The target was a BolA family transcriptional regulator from Erythrobacteraceae, or possibly one domain of it. The site lay near its N-terminus, where a helix, neighbouring strands and an acidic loop formed a continuous surface.

The target sequence was: MPMPAEQIAALIKAAIPDATVEMEALADDNDHWLARVTSAEFAGKSRVQQHKMVFAALGGRMGGELHALQLHTSAPN

The binder was a 125-residue nanobody, which began as: QVQLQESGGGLVQAGGSLRLSCAASGHTSSIKATGWFRQAPGKEREFVGAISRSGVITSYADSVKDRFTISRDNAKNTVYLEMNNLKPEDTAVYYCAAGLSSSFRFRNEGFYNYWGQGTQVTVSS

In silico complex, binder last:
């Protein structure tokens, strides 16, 4: 079942409390999202490690919908 | 129908701070997100930042990141733009806008269904 964008963002902020989360729809199906996540916890980590932290925050709650989330991560400068 | 009214604009010296307010009235329960835009003379209107109804989704233009903060007071149906370390290039008319869609395409003016009248911010050097 698709998860609303605000629920996805809330899960990310719960696991990564300093994160700033931007979400936007990639399609008008409430099922495909772009997420931009900025956190100091990403500093010094590879893009792969940063993405793993975000997906871990989602826990399996999205089920097979991980392919429906386009992810951009960054550390503040 | 939703009505938006900006307030708090004015003249401020560079390095100063100002807080803008966007008060919403009417069918405010339909609002999913509120954004701030600005337009300097002779320039196109540009995105400043936005916040979702719950506050968990936010976005900021790179030029104002770390200087501007958007917050929401649900009890007053008001969204704030706190502007710190203001620069002359921040001089513009600032507009708030409300979107009713859950797409959260904040940077796209087409996302927003209702617009305020604007409030002038002038930053002197």
């Amino acid at each position: 079942m698709p998860m609303p964008a605000e629920q996805i963002a809330a899960l990310i902020k719960a696991a990564i409390p300093d994160a700033t989360v931007e979400m936007e729809a990639l399609a008008d199906d409430n099922d495909h999202w772009l997420a931009r996540v900025t956190s100091a916890e990403f500093a010094g980590k590879s893009r792969v490690q940063q993405h793993k932290m975000v997906f871990a925050a989602l826990g399996g709650r999205m089920g097979g919908e991980l392919h429906a989330l386009q992810l951009h991560t960054s550390a503040p400068n | 129908q939703v009505q938006l009214q900006e307030s708090g604009g004015g003249l401020v010296q560079a390095g100063g701070s100002l807080r803008l307010s966007c008060a919403a009235s009417g069918h405010t329960s339909s609002i999913k997100a509120t954004g701030w835009f600005r337009q300097a003379p002779g320039k196109e209107r540009e995105f400043v930042g936005a916040i979702s109804r719950s506050g968990v989704i936010t976005s900021y233009a790179d030029s104002v990141k770390d200087r501007f903060t958007i917050s929401r007071d649900n009890a007053k149906n008001t969204v704030y733009l706190e502007m710190n370390n203001l620069k002359p290039e921040d001089t513009a008319v600032y507009y708030c806008a409300a979107g009713l869609s859950s797409s959260f395409r904040f940077r796209n003016e087409g996302f927003y269904n209702y617009w305020g009248q604007g409030t002038q911010v002038t930053v002197s050097s």

Residues were numbered sequentially along each chain, without an antibody numbering scheme. All the structures and effects on binding described here came from a predictive model, and none from experiment.

In the starting design, the binder's CDR2 lay against the target's helix and adjoining strand, while CDR3 reached from the helix to the loop. Each variant was made from the best design so far, called the template, and compared with it.

We began with S102V in CDR3, which was predicted to bind much more weakly. The serine had only grazed the target's W33, and with valine the model could not place the nanobody with confidence. So faint a contact did not explain the loss, though a branched side chain may have disturbed the shape of CDR3.

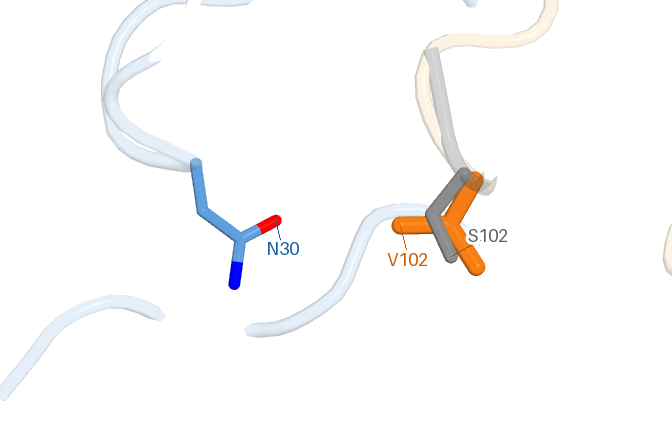
S102V overlaid on the template's pose near the target's N30, with the old side chain in gray, the new one in orange and target residues in blue. Each close-up shows one of several predicted models, with close polar atoms joined by dashes; the discussion ignores those that don't recur across predictions.

I57F, in CDR2, also made binding far less likely, by the model. The isoleucine had nestled between helix and strand, against the target's A5, E6, A9, E22 and M23. Phenylalanine gave no reliable pose, which suggested that this niche required a particular shape as well as a hydrophobic side chain.

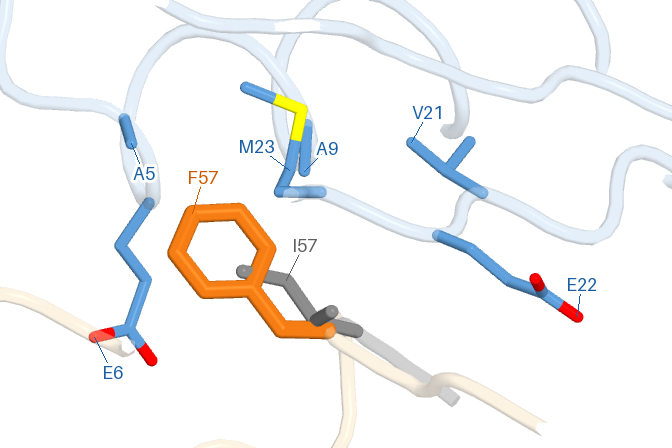
I57F with the target's A5, E6, A9, V21, E22 and M23.

With S52Y, also in CDR2, predicted binding weakened sharply. The serine had hydrogen-bonded to the target's E6, and the variant had no convincing placement. Tyrosine also carries a hydroxyl, but at the far end of a ring, probably too bulky and too long to reproduce that bond.

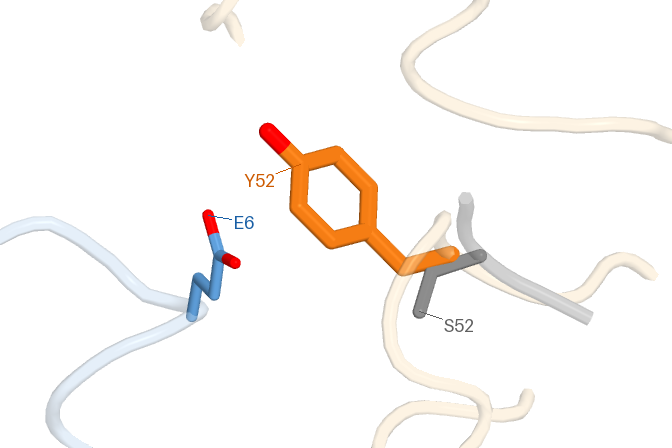
S52Y beside the target's E6.

Next door, R53K left predicted binding about the same. Arginine had only brushed the target's E6, and lysine did likewise. Exchanging one long, positive side chain for another at the rim seemed to matter little, and the template kept its arginine.

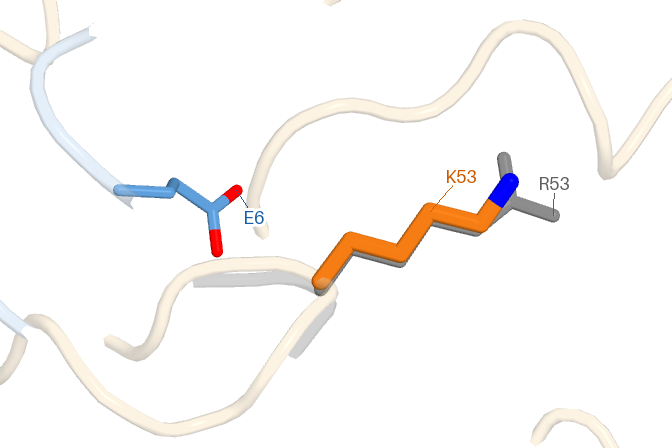
R53K near the target's E6.

The CDR3 substitution F104I was predicted to bind far more weakly. Phenylalanine had rested on A5 and E6 of the target's helix, whereas isoleucine yielded no trustworthy complex. Both are hydrophobic, so the reach or flat face of the ring was probably what was missed.

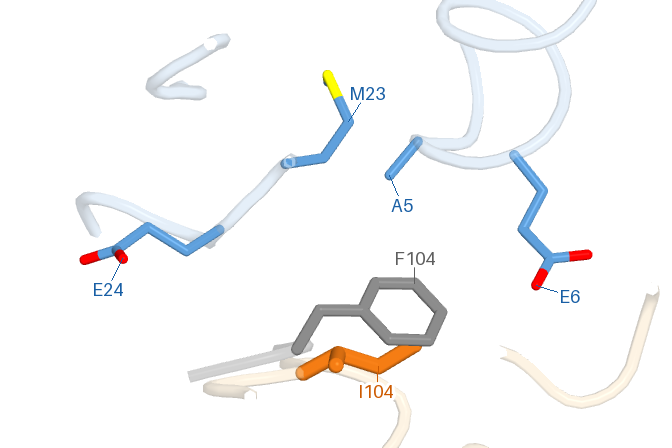
F104I overlaid on the template's pose, with the target's A5, E6, M23 and E24.

V56F, in CDR2, was predicted to bind more tightly. Valine had lain against the target's E6 and A9; phenylalanine traded the E6 contact for a position farther along the helix, over A9, A10 and K13. Alanine methyl groups and the hydrocarbon stem of a lysine make a good bed for a ring, so the gain plausibly came from covering more nonpolar surface. This variant became the template.

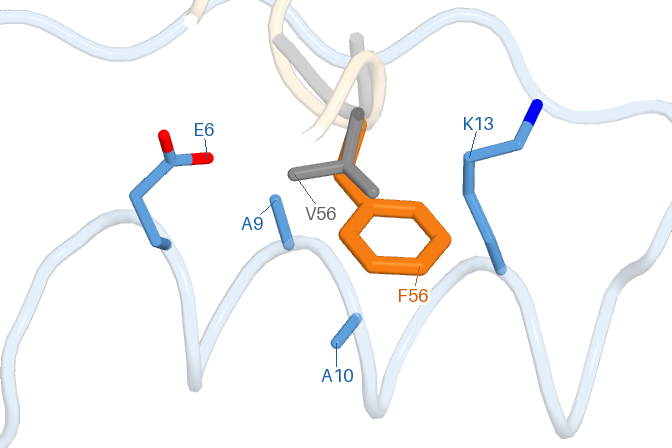
V56F with the target's E6, A9, A10 and K13.

On that background, F104Y was about as likely to bind as the template, by the model. Tyrosine kept phenylalanine's contact with the target's A5, though not the one with E6. Preserving the ring apparently sufficed, and the added hydroxyl brought no evident benefit, so F104 stayed.

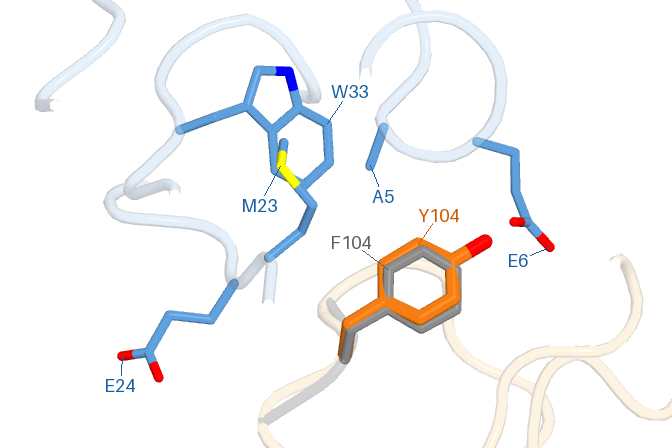
F104Y with the target's A5, E6, M23, E24 and W33.

For S52L, the model predicted much weaker binding. Leucine could not replace the serine's hydrogen bond to the target's E6, and no dependable pose emerged. Taken with the tyrosine result, this pointed to a need for a small polar side chain beside that carboxylate.

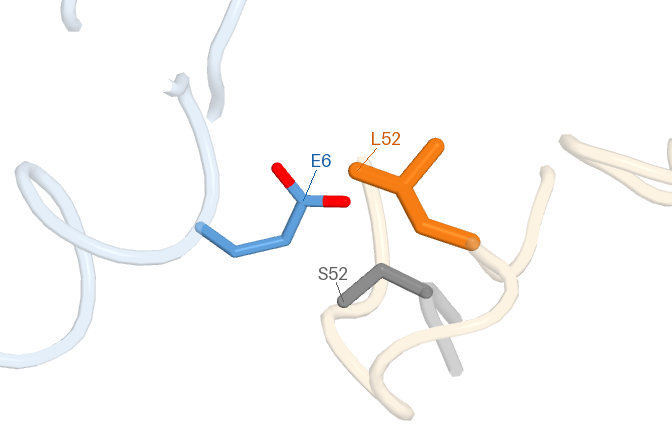
S52L beside the target's E6.

F104V made the nanobody much less likely to bind, by the model. Valine contacted the target's M23 and E24 instead of the helix residues A5 and E6. Elsewhere, the backbone of the binder's S54 lost its hydrogen bond to E6, and the binder's S103 and R105 lost theirs to the backbone of the target's A25. The ring at 104 therefore seemed to brace the surrounding interface in a way that branched aliphatic side chains could not.

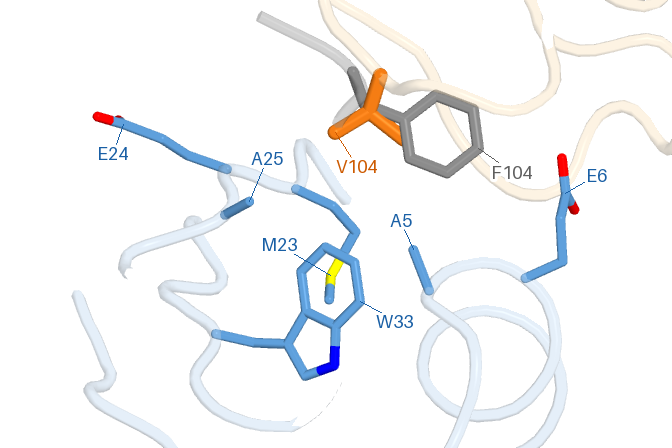
F104V with the target's A5, E6, M23, E24, A25 and W33.

Back in CDR2, S54D brought a large drop in predicted binding. The serine had hydrogen-bonded to the target's E6 through both side chain and backbone, and the aspartate variant could not be placed reliably. A hydroxyl donor had become a carboxylate facing another carboxylate, so repulsion was a likely cause.

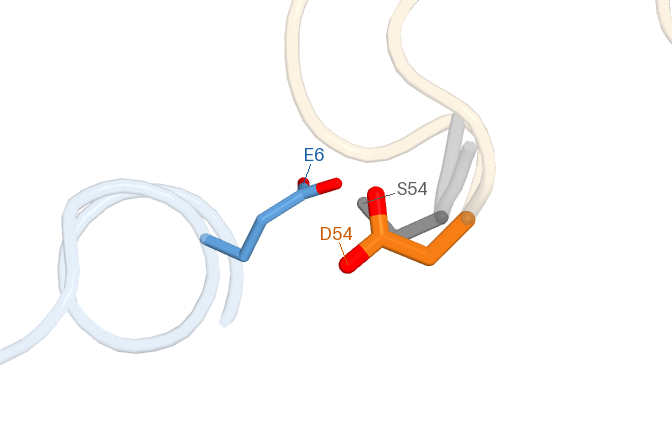
S54D overlaid on the template's pose beside the target's E6.

S103Y, in CDR3, gave a nanobody predicted to bind more tightly. Serine had contributed a backbone hydrogen bond to the target's A25. Tyrosine instead lay against D28 and D29 in the target's loop, while the binder's F104 took over the backbone pairing with A25. The ring appeared to add contact surface without costing CDR3 its anchor, and the template now carried both V56F and S103Y.

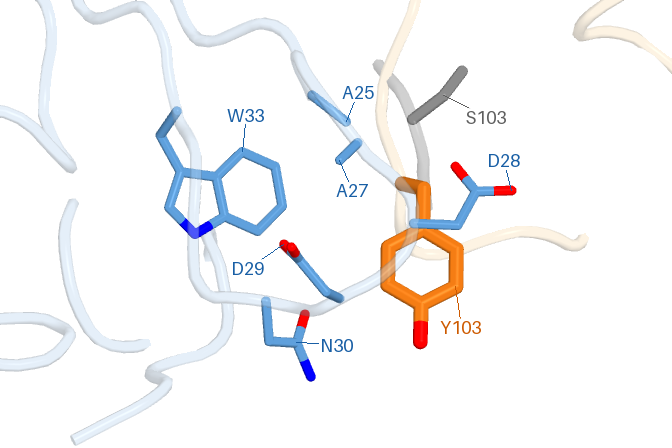
S103Y with the target's A25, A27, D28, D29, N30 and W33.

With F56D, the model judged binding far less likely. The ring had covered the target's A9, A10 and K13, and aspartate left the pose uncertain. Although it might have paired with K13, a charged group probably suited the alanine surface poorly, consistent with valine serving here and phenylalanine doing better.

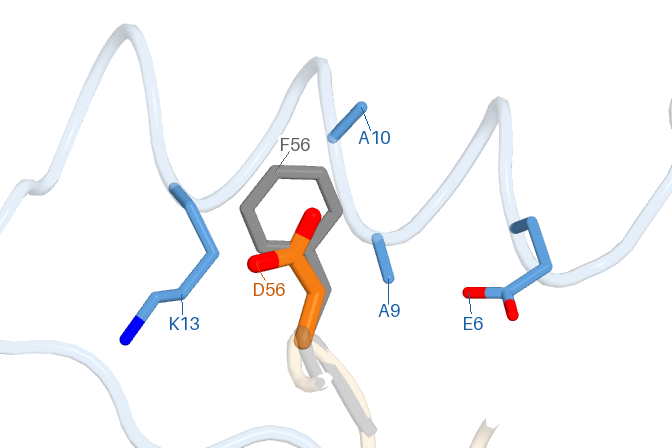
F56D overlaid on the template's pose, with the target's E6, A9, A10 and K13.

Much weaker binding was also predicted for R107V, in CDR3. Arginine had formed a salt bridge with E22 on the target's strand, and with valine the model found no credible arrangement. Short and uncharged, valine offered neither the reach nor the charge that this pairing presumably needed.

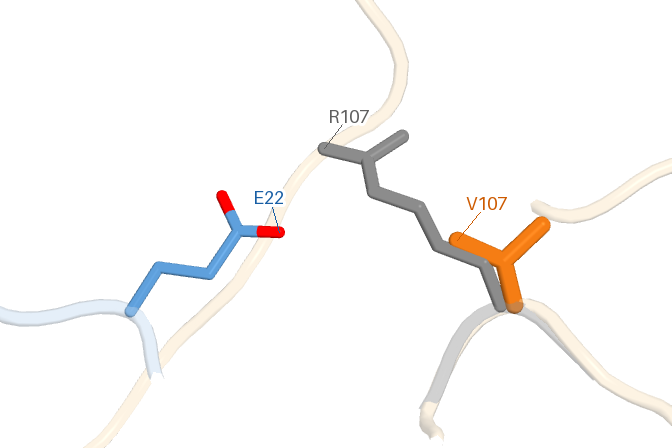
R107V overlaid on the template's pose near the target's E22.

The Y103R variant was far less likely to bind, by the model. Tyrosine's packing on the target's D28 and D29 gave way to an unreliable pose, even though arginine might have seemed a natural partner for aspartates. The contacts did not settle why. Since serine had been tolerated and tyrosine preferred, a long, flexible cation may simply have fitted poorly, particularly with the binder's R105 already paired to D28.

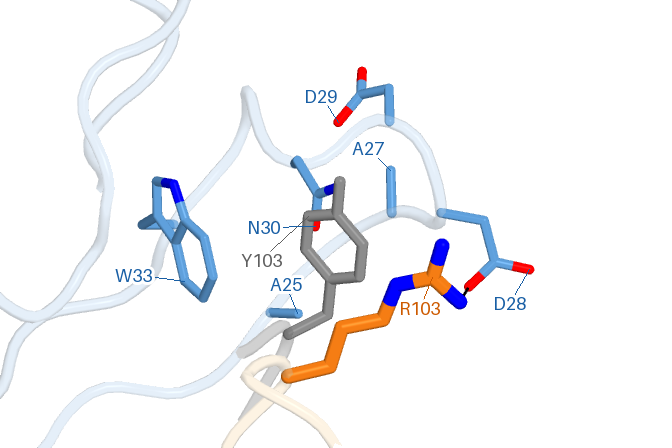
Y103R with the target's A25, A27, D28, D29, N30 and W33.

F104I, tried again on this newer template, was predicted to bind much more weakly. Phenylalanine now both rested on the target's A5 and E6 and paired its backbone with A25, and isoleucine again gave no secure pose. The rings added at 56 and 103 evidently could not make up for losing this one.

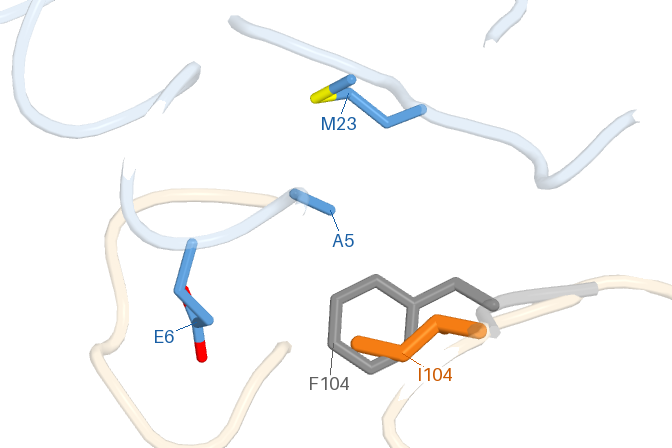
F104I overlaid on the template's pose, with the target's A5, E6 and M23.

In CDR2, I57R weakened predicted binding greatly. Isoleucine had still been seated among the target's A5, E6, A9, E22 and M23, and the arginine variant could not be positioned with confidence. Despite the nearby glutamates, the niche seemed to want a compact nonpolar residue, with arginine, like phenylalanine, probably too large.

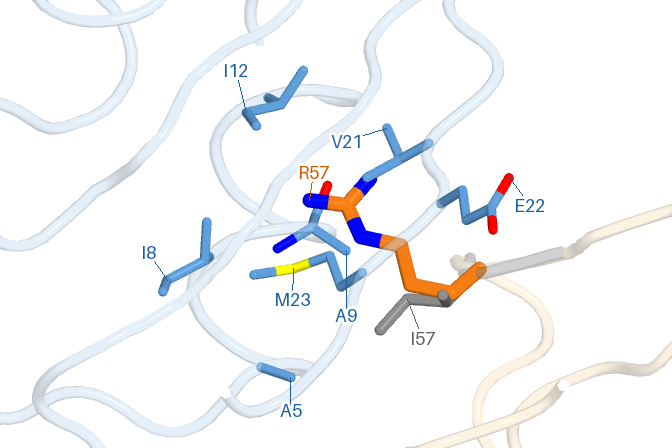
I57R overlaid on the template's pose, with the target's A5, I8, A9, I12, V21, E22 and M23.

Repeating S54D on this template made binding much less likely, by the model. The serine's side-chain and backbone hydrogen bonds to the target's E6 again gave way to an uncertain pose. The apparent clash of negative charges thus persisted despite the extra packing in CDR3.

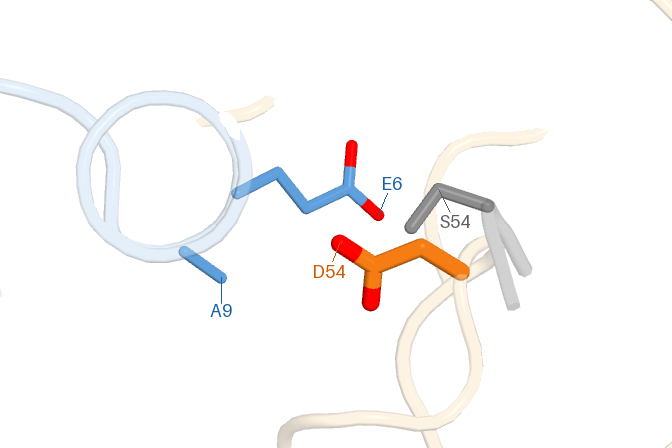
S54D with the target's E6 and A9.

The best design overall carried V56F and S103Y. It was predicted to bind much more tightly than the starting nanobody, although the model was only moderately confident in its interface.

Its sequence was: QVQLQESGGGLVQAGGSLRLSCAASGHTSSIKATGWFRQAPGKEREFVGAISRSGFITSYADSVKDRFTISRDNAKNTVYLEMNNLKPEDTAVYYCAAGLSSYFRFRNEGFYNYWGQGTQVTVSS

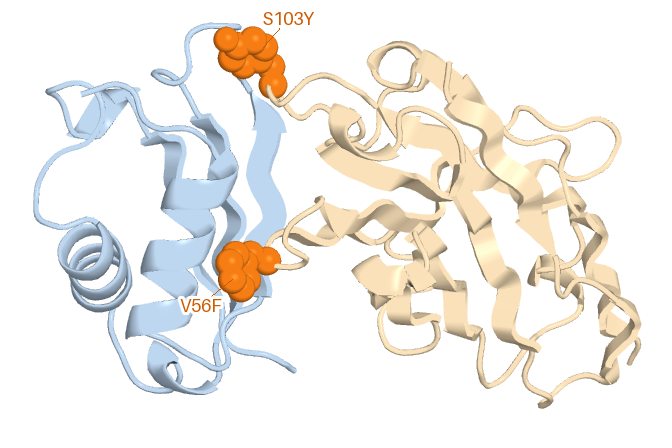
The final complex, with the target in pale blue, the binder in pale orange and the side chains that differ from the start as orange spheres.

So what did this target want from a binder? Around the target's E6, the predictions favored small hydrogen-bond donors, the serines at binder positions 52 and 54. Between helix and strand they favored a compact hydrophobic residue, the binder's I57. Beside it, the binder's T58 paired its backbone with the target's V21 and its S59 hydrogen-bonded to E22, though neither was varied.

The predictions also favored aromatic rings at binder position 56, over the target's A9, A10 and K13; at 103, against D28 and D29; and at 104, against A5, where phenylalanine or tyrosine served. Positive charge appeared useful where it had a definite partner, as with the binder's R107 and the target's E22. The binder's R105 made a similar bridge to D28, but went untested.

On the binder, the predictions argued against bulk at 52 and 57, aspartate at 54 and 56, branched aliphatic residues at 102 and 104, and valine in place of R107. Nor did they reward arginine at 57 or 103, despite the acidic neighbours. What they favored was keeping the closely fitted centre and its polar bonds, and extending it with rings at the edges.